Student: How does a small helical binder cover a site where greasy side chains lie among acidic ones and exposed backbone? The target is an integrase repeat-containing protein from an unclassified Shewanella.

Target: MSKYTTIEAASIAAINLGIKSRAEYNNRYQDDPRLHSTPHSFFRDDWQAFGTWYGFLGNDIPDYYPTIEAASKAAINLGIKSRAEYNNRFQEDPRLHSTPHSFYRDDWQAFGTWYGFLGNNIPDYYPTIEAASKAAINLGIKSQSEYKKRYKEDPRLHSNPHRFYRDDWQAYGTWYGFLG

Starting minibinder: SEEDYEERKRRYQEFRRMRFRFAHRLHKFLKRRGASPEMIMAIIELAAAIANELERELFGEDFIERVQAEQ

Backbone model:
């Protein structure tokens, strides 16, 4: 018997059976012989992008905040003060990821881990790509490689300016325009 | 270049989110229009197969394998 080879098909098959929870899936997956017993293992490459059990069982895949800054602001606006409270309350905003330390891993340490994420010492990054570019050039930074090593010399420089200023990045000339 | 790789990886991750969101939206659309479960499954499997081919065309198998190995 050929098991489903795409997460979409496996997910939709489970939804069509009326399965609403992980526990129900574990009891009923054998109703369709093509369903995997451990879909999170078989579809491991897709599991997070599909929204884990939440997305797999038919809930809308959220458009999570694209930056750690936006996610942090949202959590702070809810009044969340601790990791434990975040774990209990993130579902109040469907755009908050359940594991932001993993989802934003590239920026997590620089943003201050849970301490910074929940409102302690949030950096006041340059509001425009022009200001950030001028600051990086004034430090004498000449390349992306050097930027990755040296951006921390100015606390207002973002670790990933191409993401932070994404709307303007191409028009400004990518790293060549940014580092002038 | 490293910048080109990171930008391409960002675009790939967004493509996969859009692909999976589309699958759920397509399912809801078909159910609302009264499609049978058998028709829904045929259409979803076709859409996923097409999405797999587009993914390979847009990003390349070597790139996809590299990104997935880093996860």

Tutor: It has to bury nonpolar surface without stranding the polar groups nearby. All structures and outcomes here are computed, with no measurements behind them.

Student: What happens with the binder mutations F20H+M41S?

Tutor: In helix 1, F20 nestles among target I7, E8, D46, A49 and F50; in helix 2, M41 covers target Y4, A9, I12 and A13. The variant ranks far lower, so the start remains the parent. No reliable pose emerges, probably because nonpolar packing is lost, though either mutation could be responsible.

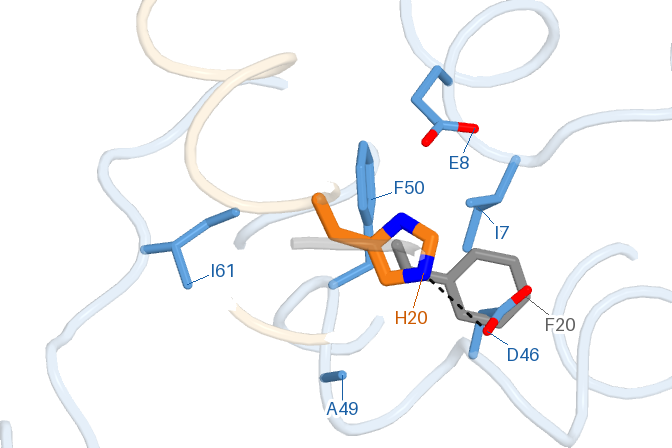
F20H beside target I7, A49 and F50, with the old side chain gray, the new orange and target residues blue. In every panel, a dashed line is a polar contact in that particular model; the discussion ignores those that don't recur across predictions.

Student: And E2Y+E45R?

Tutor: E2 forms a salt bridge with target K148, and E45 with target R34. The pair is predicted to impair binding severely and is dropped. The binder cannot be placed confidently; arginine facing arginine may contribute.

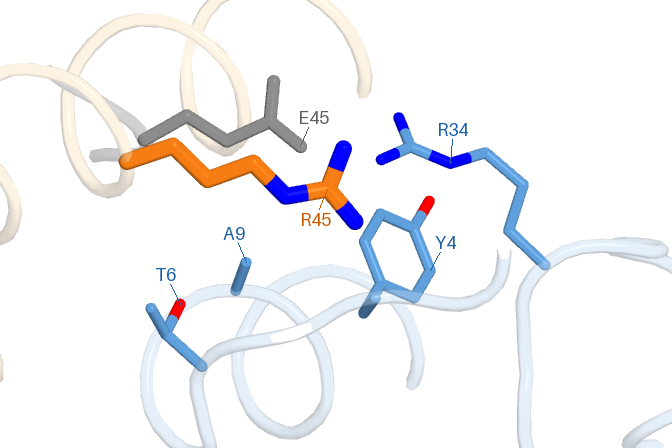
E45R, overlaid on the parent's pose, near target A9 and R34.

Student: What about H24R+Q68R?

Tutor: H24 hydrogen-bonds to target S11 and the G55 backbone, while Q68, in helix 3, rests on target D45. This variant ranks higher and becomes the parent. The binder shifts, R24 bonds to the target's F50 backbone, and R68 pairs with target D45 and D46. Added positive charge plausibly suits this acidic surface.

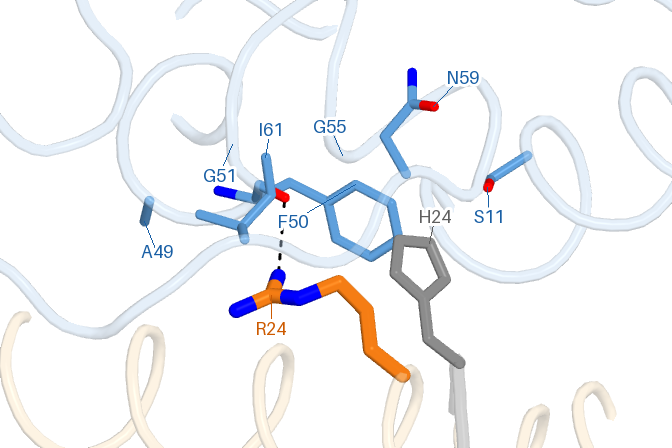
H24R among target S11, F50, G55 and I61.

Student: How does R10N+Q13D+R25K fare?

Tutor: None of these helix 1 residues holds a steady contact. The variant outperforms the parent in silico, and all three stay. N10 grazes target S102 and F103, D13 meets target Y64, and K25 remains free. Extending the interface along the helix may help.

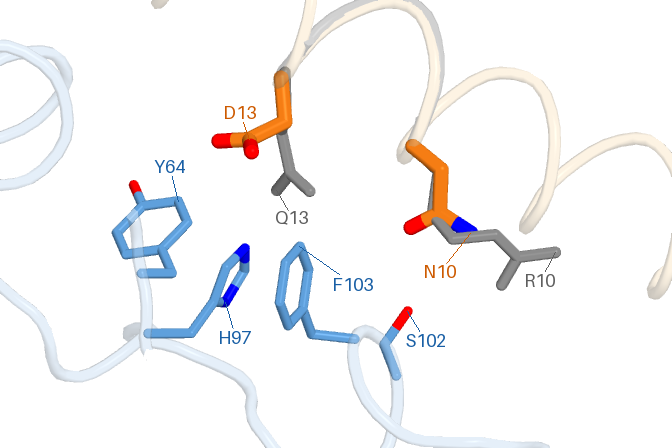
R10N+Q13D near target Y64, S102 and F103, with the parent overlaid on the new pose.

Student: What of R16K+R21K?

Tutor: R16 pairs with target D46 and R21 with target D63, and both bond to nearby backbone. The variant is predicted to bind more tightly and takes over. The lysines preserve both salt bridges, and binder D13 gains a hydrogen bond to target H97. Perhaps slimmer cations fit more easily.

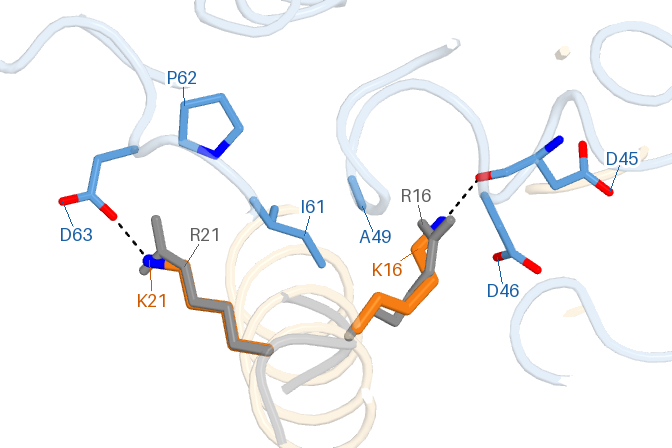
R16K+R21K with target D45, D46, I61 and D63.

Student: And N10E+A48P?

Tutor: N10 now hydrogen-bonds to target S102, and A48 lies against target T6 and E8. The variant ranks lower and is set aside. The pose moves and E10 only brushes target S102. P48 keeps its contacts, but proline lacks a backbone NH and may distort helix 2.

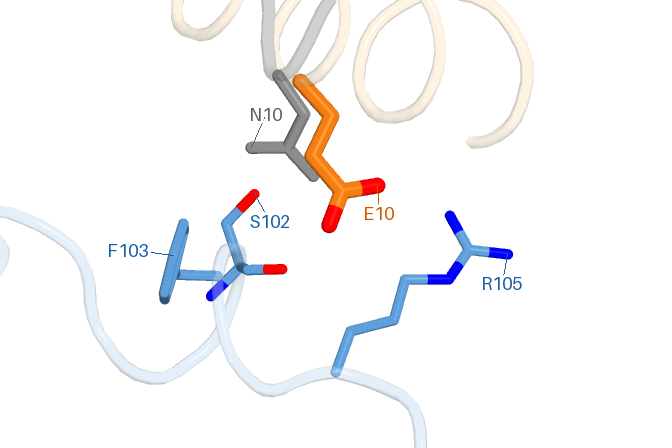
N10E near target S102, F103 and R105.

Student: What does I44D+A48T+Q71K do?

Tutor: I44 leans on target E8 and I12, A48 on target T6 and E8, and the terminal Q71 on target D45. The set is predicted to diminish binding, so the parent stays. K71 gains a backbone bond, but D44 and T48 both lose target E8, which the new carboxylate probably repels.

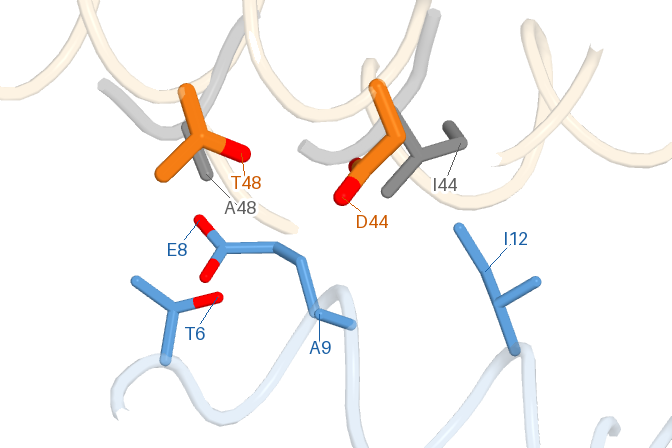
I44D+A48T facing target T6, E8 and I12.

Student: How about R17K+H27Y?

Tutor: R17 touches target A49 and Y64 and bonds to the P62 backbone; H27 covers target I12 and I15. These mutations are predicted to improve binding and are kept. K17 adds a bond to the target's A49 backbone, while Y27 covers the same isoleucines, possibly better with its larger ring.

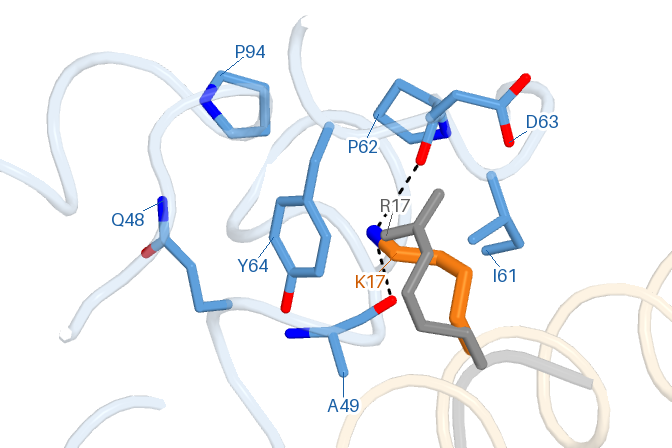
R17K beside target A49, P62 and Y64.

Student: And D4E+E61P?

Tutor: Neither D4 in helix 1 nor E61 in helix 3 steadily touches the target. The ranking is essentially unchanged, and the parent stands. The replacements also find no partner, which likely explains it.

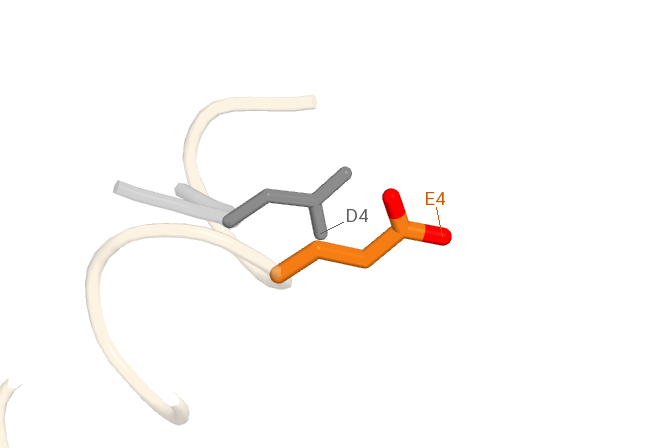
D4E, with no target residue close enough to draw.

Student: What happens with F20Y+R24E?

Tutor: F20 occupies its original patch and also reaches target I61. R24 now bonds to target S11 and the backbone of G55, G58 and N59. The variant underperforms badly in silico and is discarded. In a shifted pose, Y20 retains most packing and bonds to target D46, but E24 holds nothing. A carboxylate cannot donate hydrogen bonds to backbone carbonyls, a likely part of the cost.

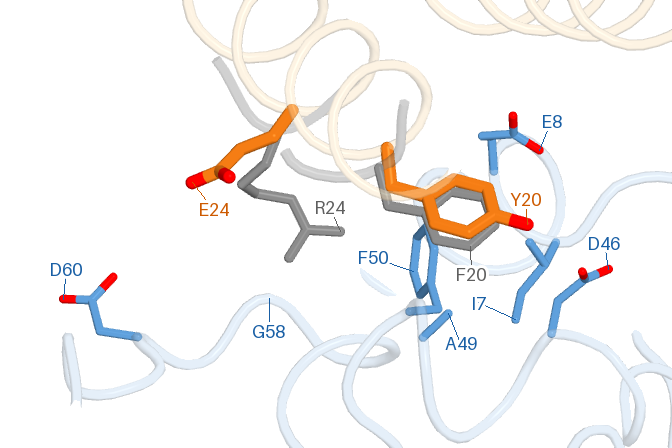
F20Y+R24E with target D46, F50, G58 and D60.

Student: And K17Y+E45D?

Tutor: K17 bonds to the backbone of target A49 and P62; E45 touches target A9 and pairs with its R34. This variant is predicted to bind far more weakly, so neither stays. The binder moves and both replacements merely skim the surface. Tyrosine may fit poorly where lysine reaches in, and aspartate may be too short for the salt bridge.

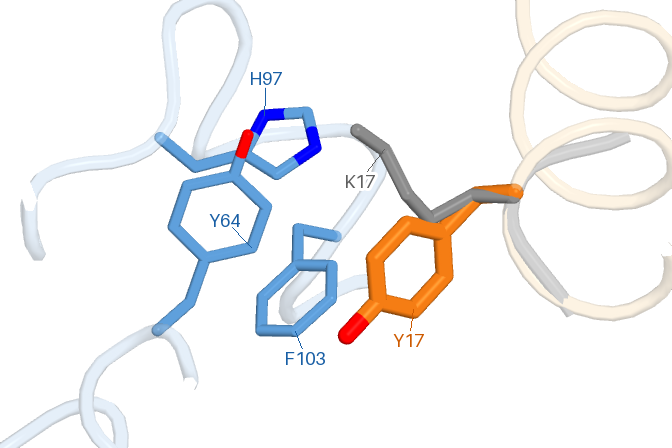
K17Y near target Y64, H97 and F103, with the parent overlaid on the new pose.

Student: What about E3K+R24Q?

Tutor: E3 only grazes target R105, whereas R24 holds target S11 and the backbone around G58. The variant ranks far below the parent and is dropped. K3 has no steady partner; Q24 still bonds to backbone but loses target S11. That suggests arginine's charge or reach matters, although E3K could contribute.

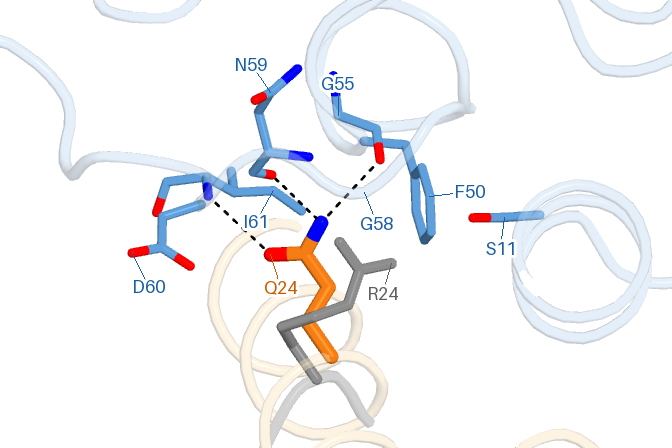
R24Q among target S11, G55, N59 and I61.

Student: How does R19I+Q71K do?

Tutor: R19 forms a salt bridge with target E8, and Q71 now rests on target R44. Predicted binding stays about level, and neither is adopted. I19 scarcely reaches target E8, while K71 bonds to the target's D45 backbone. The bridge may be dispensable, or loss and gain may cancel.

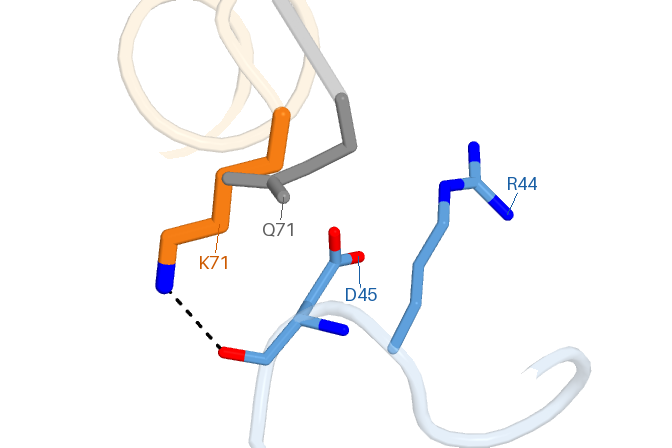
Q71K beside target R44 and D45.

Student: And D4E+N52S?

Tutor: D4 has no steady partner, and N52, in helix 2, just brushes target T6. Together the mutations are predicted to boost binding, giving a new parent. Neither replacement makes a lasting contact. Binder P37 gains a backbone bond to target N16, but the contacts offer no clear explanation.

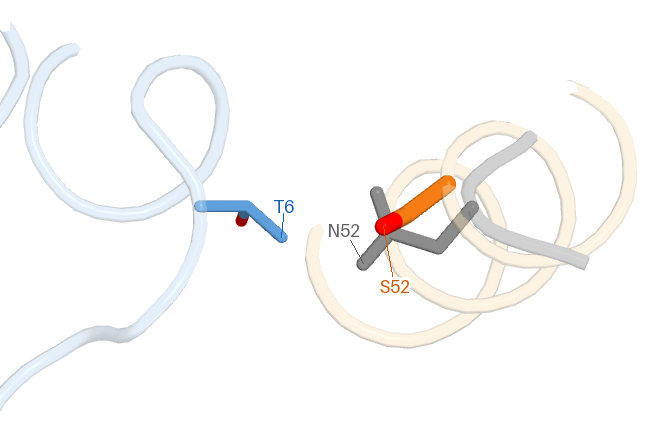
N52S near target T6.

Student: What does K16L+R24E do?

Tutor: K16 pairs with target D46 and bonds to the D45 backbone; R24 bonds to target S11, G55 and N59. The variant ranks much lower and is not kept. The pose shifts, L16 only grazes target A49, and E24 loses contact. Removing two cations from an acidic site is the probable cause.

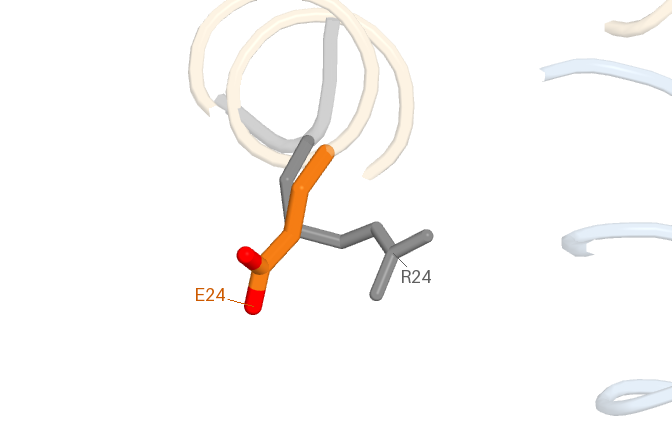
R24E, with the parent overlaid on the new pose and no target residue close enough to draw.

Student: Which design ranks highest overall?

Tutor: The one carrying D4E+R10N+Q13D+R16K+R17K+R21K+H24R+R25K+H27Y+N52S+Q68R. It ranks far above the start, with a confidently predicted interface.

Final sequence: SEEEYEERKNRYDEFKKMRFKFARKLYKFLKRRGASPEMIMAIIELAAAIASELERELFGEDFIERVRAEQ

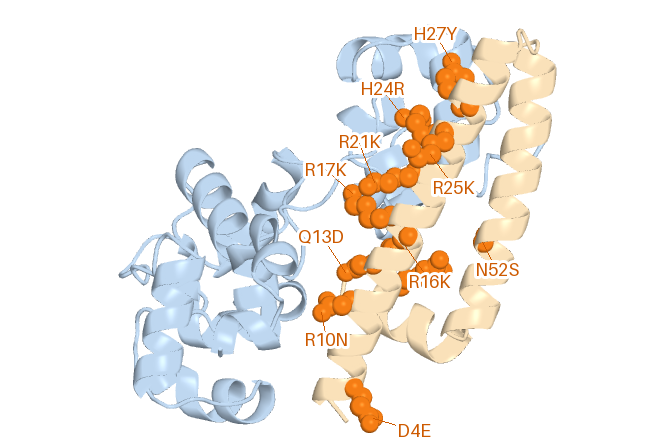
The final complex, target pale blue and binder pale orange, with side chains that differ from the start as orange spheres.

Student: So what does this target want from a binder?

Tutor: The predictions favor a nonpolar center: binder F20 against target I7, A49 and F50, with binder Y27, M41 and I44 around target I12, and a small A48 beside target T6.

Around it, they favor long cations. Binder R24 and K17 donate hydrogen bonds to target backbone, while binder K16, K21, K28 and R68 meet target D46, D63, D60 and D45, respectively. Acids fit where they have partners, as binder E45 does at target R34 and binder D13 at target H97.

They disfavor glutamate or glutamine at binder position 24, more polar residues at 20, 41 and 44, losing the cations at 16 and 17, shortening or reversing the charge of E45, and proline or threonine at 48. Because the mutations come in groups, each preference is an inference, with arginine at 24 the best supported.